# A minibinder on the loops of a bacterial nucleotidyl transferase domain

The surface covered by this binder was built largely from loops, with a helix and short stretches of strand alongside. It offered an exposed tryptophan and leucine amid many charged side chains. It belonged to a bacterial polymerase nucleotidyl transferase domain-containing protein, and the binder was a helical miniprotein of 63 residues. All structures and binding effects described here were computed, not measured in a laboratory.

Target sequence: MVSIFKNDLLSLSNTQLVNKYYLSGGSFALDDSMHHQIREKVANHFQVDFSKVFLVGSAKLGFSIKPKRRFLPFRDESDIDIVIISQDLYERIWQELYSFERNGGYWEQSHSFKEYHFKGWMRPDKLPLETSFIRTRMWWDFFEGISGSGEFGPYRIRGGLYHSRFFFENYQNQCFEQCRTQLNNENFSN

Starting binder sequence: MSSNVNFSPKFAPLVGYYERLLKIRYGENPSDADVDAFIDYLDDFDDDISDEDLEALREYLRQ

This is the structural model for those sequences.
Amino acid sequence: MVSIFKNDLLSLSNTQLVNKYYLSGGSFALDDSMHHQIREKVANHFQVDFSKVFLVGSAKLGFSIKPKRRFLPFRDESDIDIVIISQDLYERIWQELYSFERNGGYWEQSHSFKEYHFKGWMRPDKLPLETSFIRTRMWWDFFEGISGSGEFGPYRIRGGLYHSRFFFENYQNQCFEQCRTQLNNENFSN
Amino acid sequence: MSSNVNFSPKFAPLVGYYERLLKIRYGENPSDADVDAFIDYLDDFDDDISDEDLEALREYLRQ
Repeated sequence: MVSIFKNDLLSLSNTQLVNKYYLSGGSFALDDSMHHQIREKVANHFQVDFSKVFLVGSAKLGFSIKPKRRFLPFRDESDIDIVIISQDLYERIWQELYSFERNGGYWEQSHSFKEYHFKGWMRPDKLPLETSFIRTRMWWDFFEGISGSGEFGPYRIRGGLYHSRFFFENYQNQCFEQCRTQLNNENFSN
Repeated sequence: MSSNVNFSPKFAPLVGYYERLLKIRYGENPSDADVDAFIDYLDDFDDDISDEDLEALREYLRQ
């Protein structure tokens, strides 16, 4: 699996890699029935198109392409990472954050959140934690609820939200380029 | 806060934020395994946090 992916890094475009590895095929961690069911449950909960909800990360690939864990295998302690692409949900949360801040709300991660927000990525781990901002608990309660249900195995399930496919692909392209750099360094250092 | 962990000046103000986020995600009494999973989550693609600060945070949260 990893060896085929490493060959594809050298021969496929970033768009072809996204299409082949994220937008098609099964998942490593979940059989086809569970893979379909988790996508449907998330899509229904957030009222987004099924085609805009998909697994990423090592649960999908069988290995990580993230910094510091690149090419390390999926393991029992790994999360299932789910991407949601939705302009409507993104802009609703954006309006909630704007109103929170306009009404005097403060949160420690506001600068970091806004940096990712510019990149079209709603980092749920950087949202306000004040109890008056209920989106944060609504977000984590849902994902903790499906994690604790056991329906999808022993894994914790976490979500990420992107405004559009453009912004999601931009992040994945950076990960692919880093993978290519590491692979080239390994090949030439041997 | 009685641990011997040191945080960089940039990261120190965020320690309380991450402790609260851990509890939102994993409940009021997270296990050491929950802390480890949380640290792995933060380490995945967040280049804002140094390895030293992440390890210090791990030690702090495991208390």

The binder's first helix lay along target residues E108, Q109, L129 and W140, while its second faced K66, K68, R123, R156 and R158. Throughout, positions up to 63 are the binder's and higher numbers are the target's. Each variant was made from the best design so far and compared with it.

## The two helices and the region around target W140

The first variant was I24V/D43E. Binder I24 had rested against target L129, R137 and W140, and D43 had formed a salt bridge with K68. When modeled, the pair appeared to impair binding and was dropped. V24 reached only W140, E43 hardly met K68, and the neighboring D44 lost its salt bridge to K66. Both changes preserved chemistry but altered length, so either could have spoiled the fit.

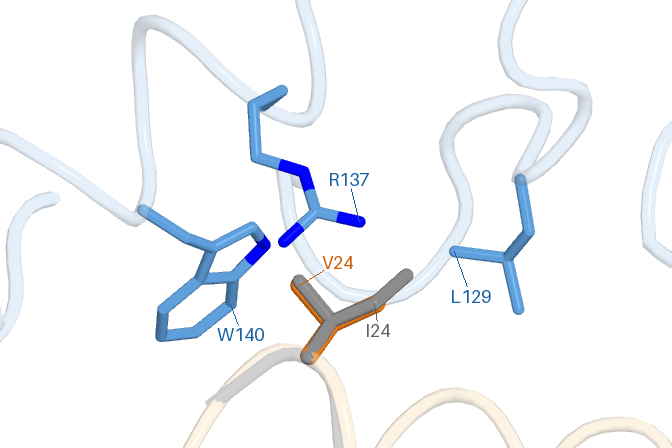
Binder change I24V beside target L129, R137 and W140, with the old side chain in gray, the new one in orange and target residues in blue. The close-ups each come from a single predicted structure, whose polar contacts are dashed; the text goes by what most predictions agree on, which may be fewer bonds.

Y41V replaced a second-helix tyrosine that lay against target D125 and R158. This mutant was expected to bind far less avidly than the starting design. It could not be placed on the target with confidence, which suggested that the interface depended on a side chain reaching much farther than valine.

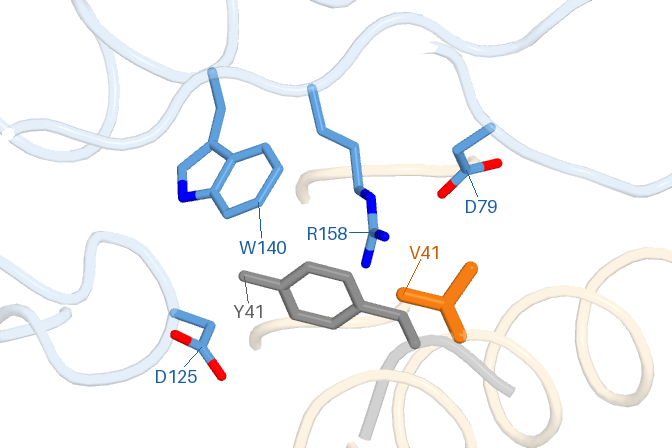
Binder change Y41V, with target D79, D125, W140 and R158.

In Y18L/Y26W, two tyrosines of the first helix changed together. Y18 had hydrogen-bonded to target Q109, and Y26 had leaned on R156. The variant was predicted to bind much less strongly, and no reliable complex emerged. Leucine could not supply the hydrogen bond and tryptophan may have been too bulky, but their effects could not be separated.

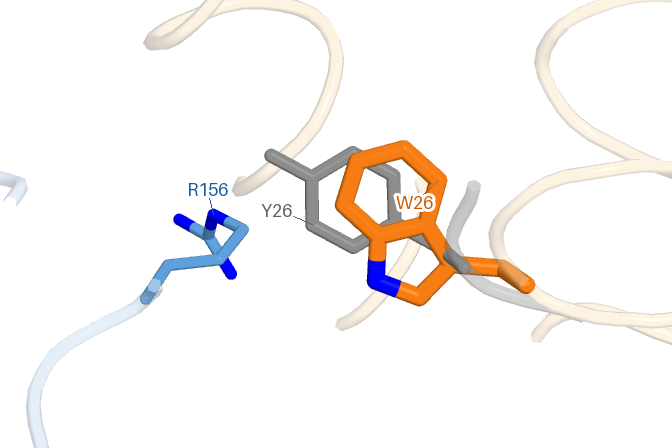
Binder change Y26W near target R156.

Y41L put a leucine in place of the tyrosine touching target D125 and R158. In the model it appeared to impair binding severely, again leaving the binder's position uncertain. Since leucine fared like valine, hydrophobicity alone seemed insufficient. A flat ring with a polar tip can lie against an arginine and tolerate nearby charges in a way that neither aliphatic residue can.

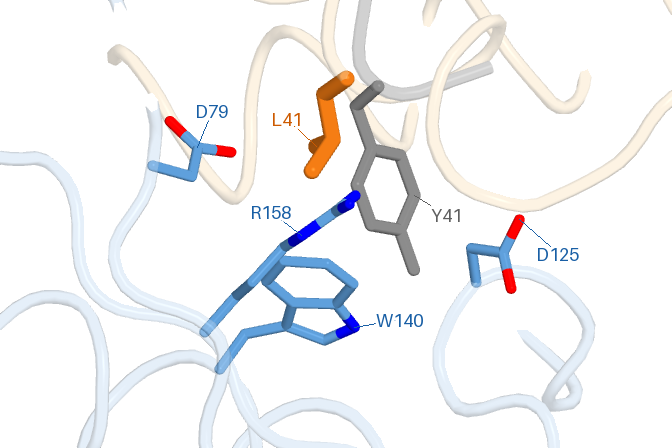
Binder change Y41L, with target D79, D125, W140 and R158.

R25K exchanged the arginine lying on target W140 for the other strongly basic residue. The mutant was predicted to bind less avidly than the starting design. K25 still touched W140, but binder D44 lost its salt bridge to K66. Lysine's compact charged tip may have suited the indole's surroundings less well than a flat guanidinium group, although the local contacts showed little difference.

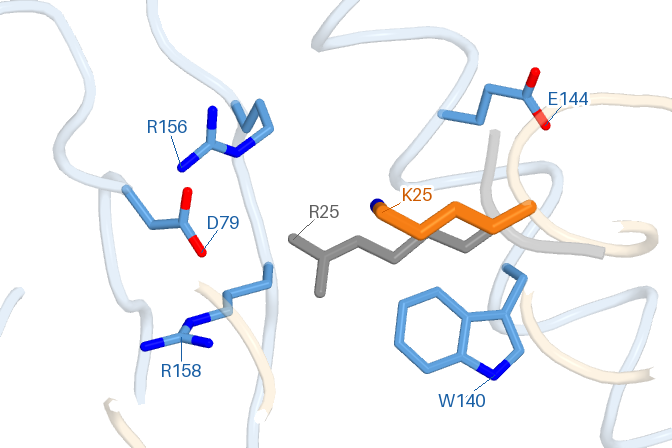
Binder change R25K among target D79, W140, E144, R156 and R158.

## The edges of the interface and the end of the second helix

D43Y removed the carboxylate that paired with target K68. This variant was computed to bind less strongly, so the starting design remained the best so far. Y43 lay against the lysine without balancing its charge, and binder L14 lost touch with E108. The ring was apparently a poor substitute for the salt bridge.

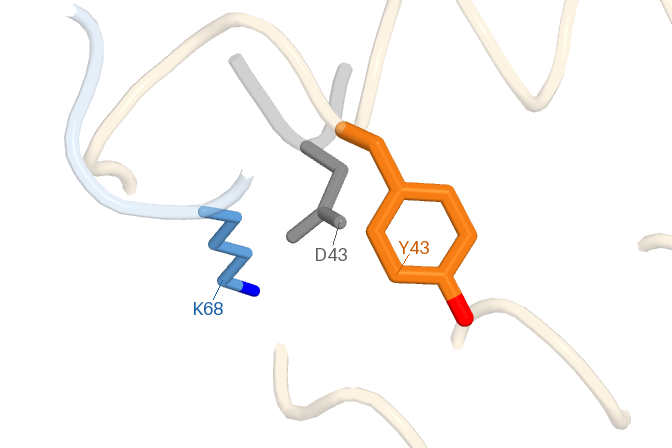
Binder change D43Y beside target K68.

Y17L/Y41I altered a tyrosine on each helix. Y17 had nestled among target E108, Q109, K126 and L129, hydrogen-bonding to the backbone of D125 and L127, while Y41 had met D125 and R158. The modeled pair appeared to weaken binding greatly and gave no trustworthy arrangement. Leucine lacked the hydroxyl for those backbone bonds, but the earlier results at position 41 suggested that losing Y41 could have been enough.

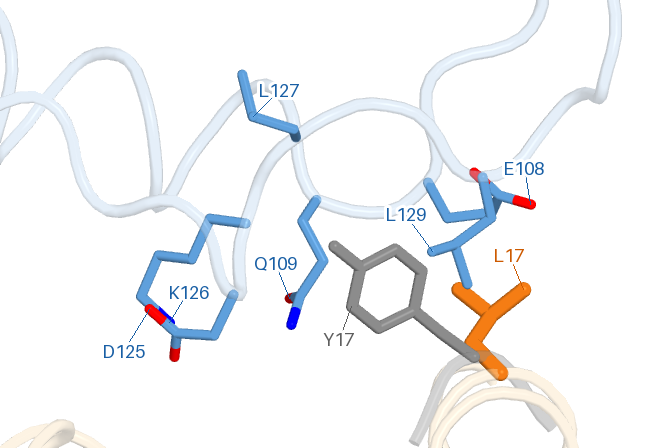
Binder change Y17L, with target E108, Q109, D125, K126, L127 and L129.

D47P lay in the loop after the second helix, where the aspartate had only grazed target Y116. The mutant was expected to bind more avidly than the starting design, and it became the best so far. P47 was just as peripheral, but contacts shifted elsewhere. Binder Y26 reached E144 and the backbone of F45 hydrogen-bonded to R123, while L21 and I24 left W140 and D44 lost its salt bridge to K66. Proline may have stiffened the loop and helped position the residues before it.

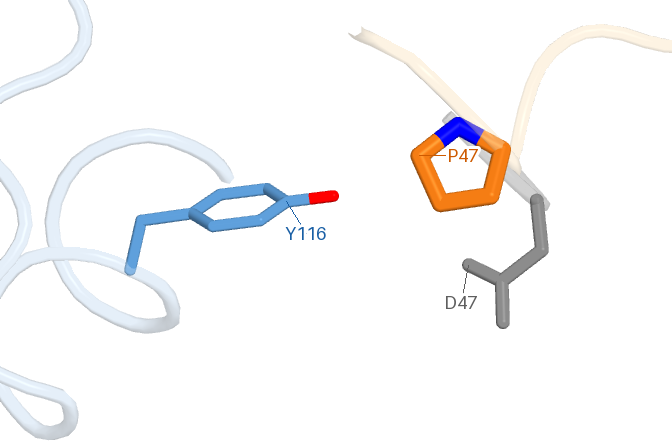
Binder change D47P near target Y116.

On that background came D34E/F45I. D34 had formed a salt bridge with target R156, and F45 now lay against D81 and R158 while its backbone bonded to R123. The variant was predicted to bind more strongly, and both changes were carried forward. E34 scarcely touched R156, whereas I45 kept the backbone bond and settled against W121 and R123. Binder D44 regained its salt bridge to K66, though it also came near the like-charged D81. A better fit at position 45 was a plausible cause, but this variant alone could not establish it.

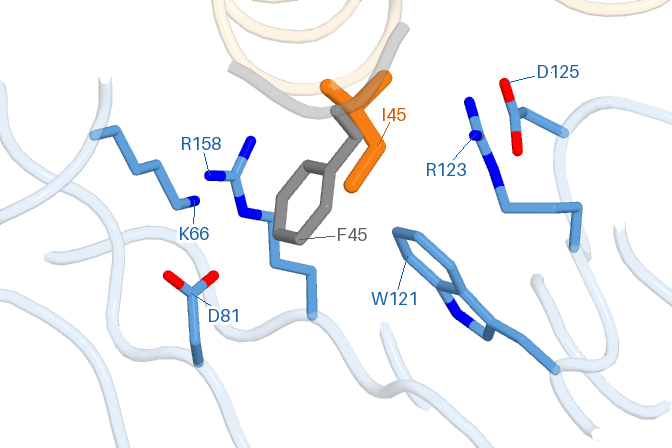
Binder change F45I, with target K66, D81, W121, R123, D125 and R158.

## The faces opposite target L129, R123 and E144

I24R introduced a charge where isoleucine was touching target L129 and R137. Modeling indicated a large loss of binding. R24 formed a salt bridge with D141, but the old packing disappeared. Binder R25 and Y26 also lost their contacts with E144, and A37 left R156. The new ion pair apparently could not repay the disturbance to the surrounding fit.

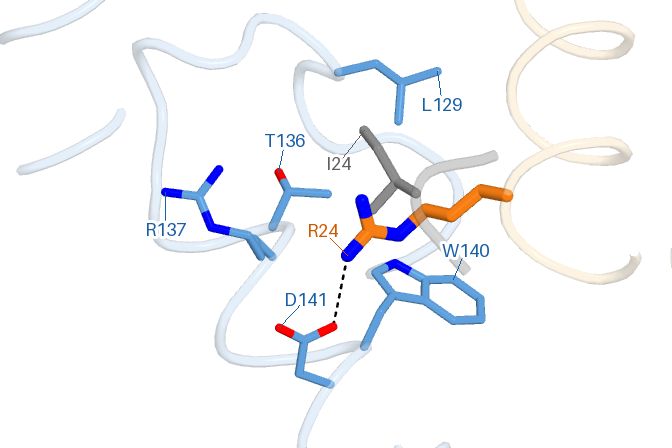
Binder change I24R, with target L129, T136, R137, W140 and D141.

I45P replaced the isoleucine that touched target W121 and R123 and hydrogen-bonded to R123 through its backbone. The mutant was predicted to bind far less avidly than the best design so far. P45 merely brushed K66 and Y171, and the backbone bond was gone. The salt bridge to K126 passed from binder D46 to D48, and Y41 gained a backbone bond to R158. Proline, which has no amide hydrogen and restricts the chain, had probably reshaped the end of the helix.

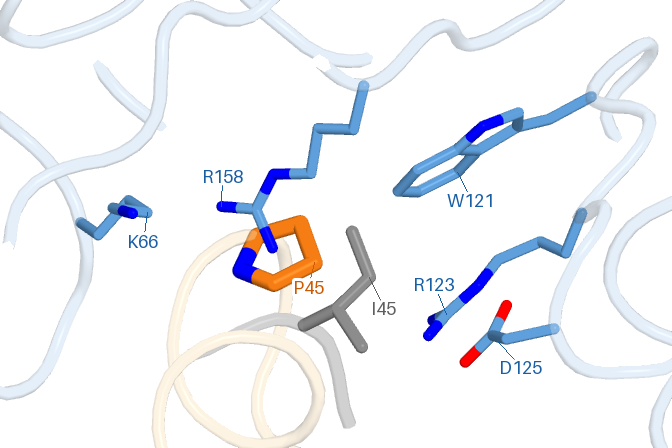
Binder change I45P, with target K66, W121, R123, D125 and R158.

Y18K/D44Y changed two polar contacts. Y18 had hydrogen-bonded to target Q109, and D44 had formed salt bridges with K66 and R158 while sitting close to D81. The variant was computed to bind much less strongly, and its placement was unreliable. Removing an acid from between two basic residues could well have been costly, but so could the loss of Y18.

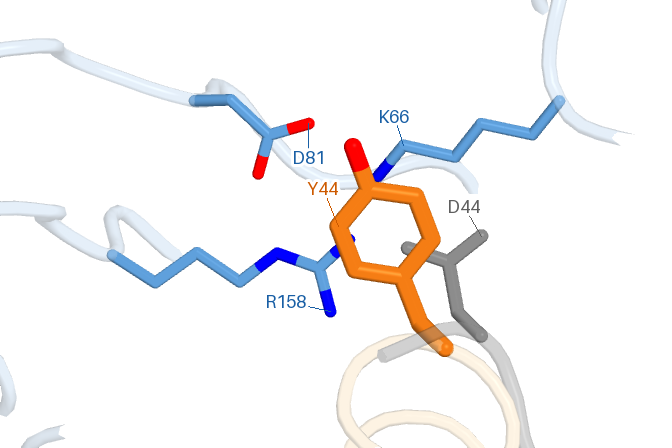
Binder change D44Y, with the variant laid onto the earlier design's pose beside target K66, D81 and R158.

I45F restored the original phenylalanine, with E34 and P47 retained, in place of the isoleucine touching target W121 and R123. The modeled reversal appeared to impair binding greatly. F45 kept the backbone bond to R123 but lost the side-chain packing, and binder Y26, A37 and D44 lost contacts with E144, R156 and K66, respectively. This isolated the value of isoleucine in this background, where its compact, branched shape seemed to fit better than a ring.

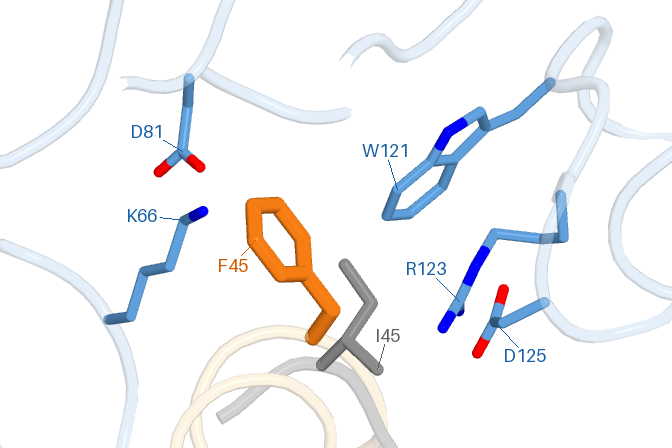
Binder change I45F, with target K66, D81, W121, R123 and D125.

R25M replaced an arginine that by now both lay on target W140 and formed a salt bridge with E144. The mutant was expected to bind more avidly, and it became the best design so far. M25 packed against both residues, with no ion pair. Taken with the poorer prediction for lysine, this suggested that the site valued coverage of the tryptophan over positive charge. Methionine offered a long, flexible chain with no charge to strip of water.

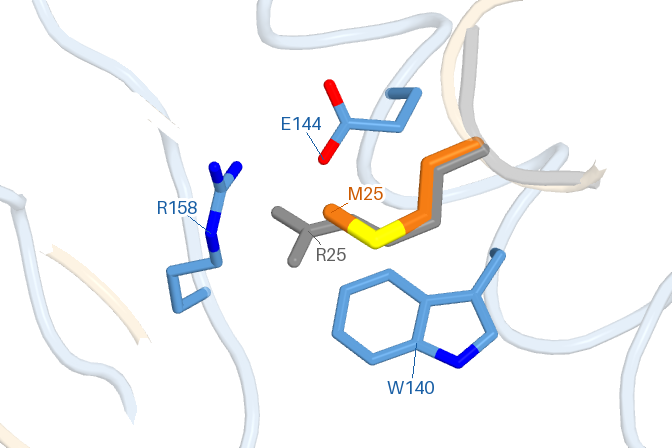
Binder change R25M beside target W140, E144 and R158.

## The contacts around target R156, R158 and D125

A33R/Y41R placed two arginines on the second helix. A33 had been in marginal contact with target R156, and Y41 had been lying against D125, W140 and R158. The variant was predicted to bind far less strongly. R33 found no lasting partner. R41 formed salt bridges with D79 and D81, but it left D125 and W140 and sat close to the positive R158, while binder I45 lost W121. The result was consistent with a need for tyrosine at position 41, although R33 may have contributed.

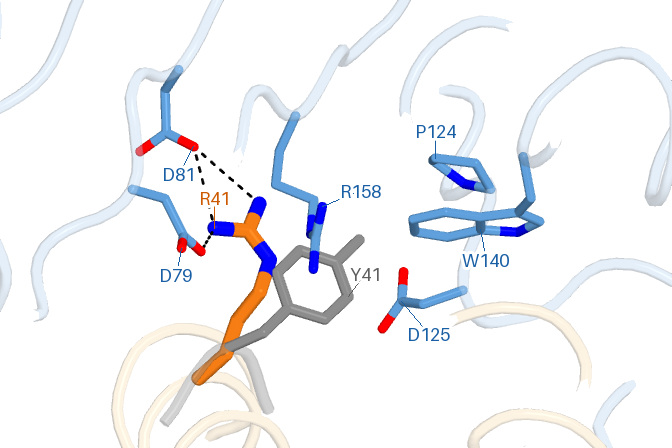
Binder change Y41R, with target D79, D81, P124, D125, W140 and R158.

In A37F/D51S, the alanine had touched target R156, and the aspartate, on the third helix, had paired with K68. The modeled changes appeared to leave binding about the same and were not kept. F37 still lay against R156, while S51 made no consistent contact. Either both positions were tolerant, or a gain from the ring offset the lost salt bridge.

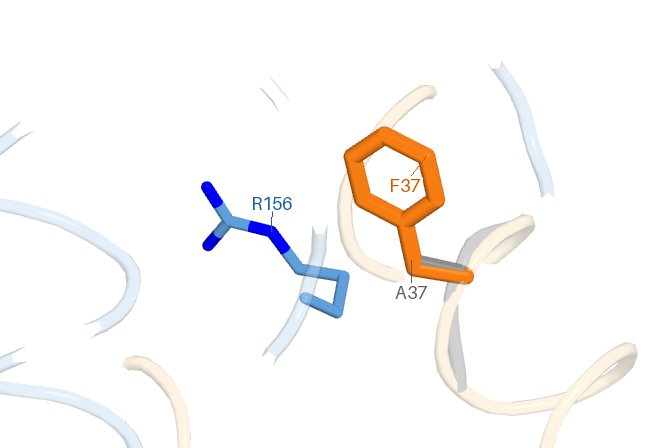
Binder change A37F beside target R156.

L21I moved a branch point in the side chain that rested on target D125, L129 and W140. This mutant was predicted to bind far less avidly than the best design so far. I21 kept D125 and L129 but no longer reached W140. Binder L14 also lost E108, although Y17 gained a hydrogen bond to the backbone of K126. Branching nearer the backbone probably left the tryptophan out of reach and may have suited the helix less well.

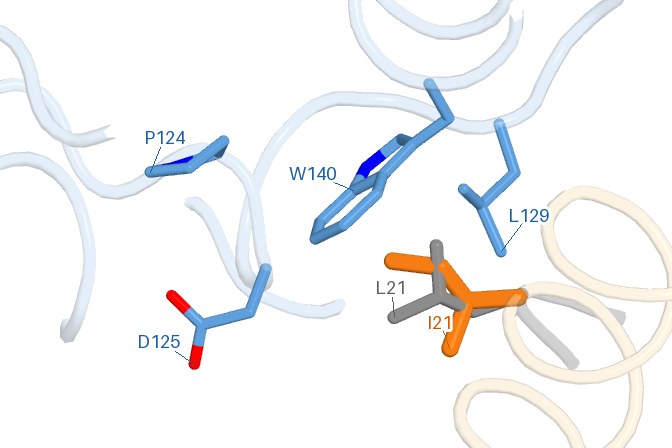
Binder change L21I, with target P124, D125, L129 and W140.

Y17E/I45W changed a residue at each of two well-packed sites. Y17 had touched target E108, Q109, D125, K126 and L129 and bonded to the loop backbone, while I45 had lain against W121 and R123. The variant was expected to bind much less strongly. E17 touched only E108 and L129, without the backbone bonds. W45 kept the backbone bond to R123 but packed against D81 and W121. The salt bridges from binder R20 to E108 and from D44 to K66 also vanished. An acid beside E108 and a large ring at position 45 were both plausible liabilities.

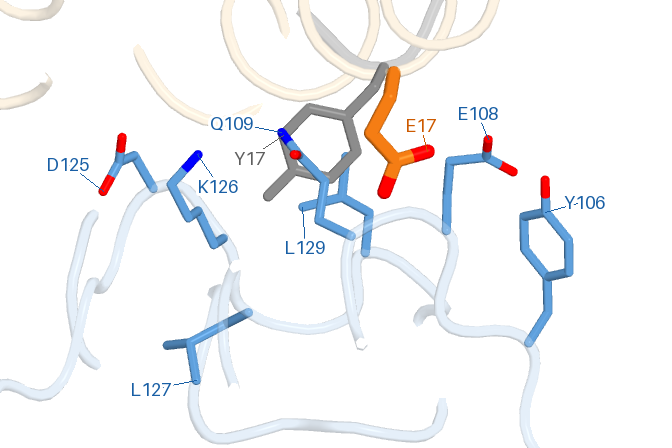
Binder change Y17E, with target Y106, E108, Q109, D125, K126, L127 and L129.

## What the target surface favored

The best design overall carried R25M/D34E/F45I/D47P. It was predicted to bind far better than the starting design, and its interface was modeled with confidence.

Final binder sequence: MSSNVNFSPKFAPLVGYYERLLKIMYGENPSDAEVDAFIDYLDDIDPDISDEDLEALREYLRQ

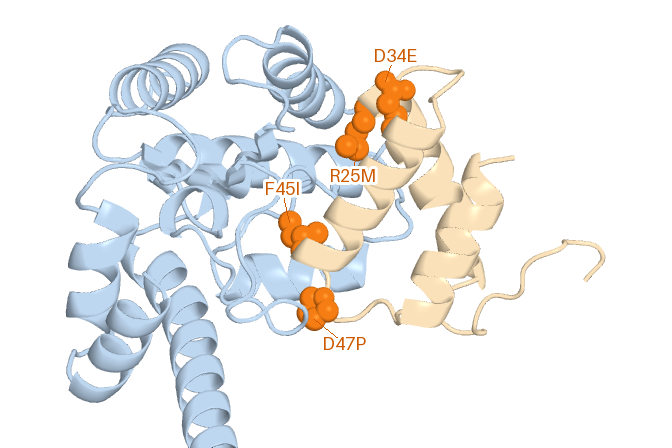
The whole final complex, with the target in pale blue, the binder in pale orange and the side chains that differ from the start as orange spheres.

The predictions favored precisely shaped, uncharged side chains around target L129 and W140: leucine at binder position 21, isoleucine at 24 and methionine at 25. They favored tyrosine at 41, against D125, W140 and R158. Tyrosines at 17, 18 and 26 supplied hydrogen bonds to the D125 and L127 backbone, Q109 and R158, respectively, though they were only ever replaced alongside another change. At the end of the second helix, the preferred arrangement was isoleucine at 45, against W121 and backbone-bonded to R123, with proline nearby at 47.

Around this center, the favored design kept complementary charges, with binder R20 facing E108, D43 and D51 facing K68, D44 facing K66, and D46 facing R123 and K126. The predictions argued against aliphatic residues at 41, a large ring or proline at 45, and branching near the backbone at 21. They also disfavored giving up close packing for a new salt bridge, as arginine did at 24.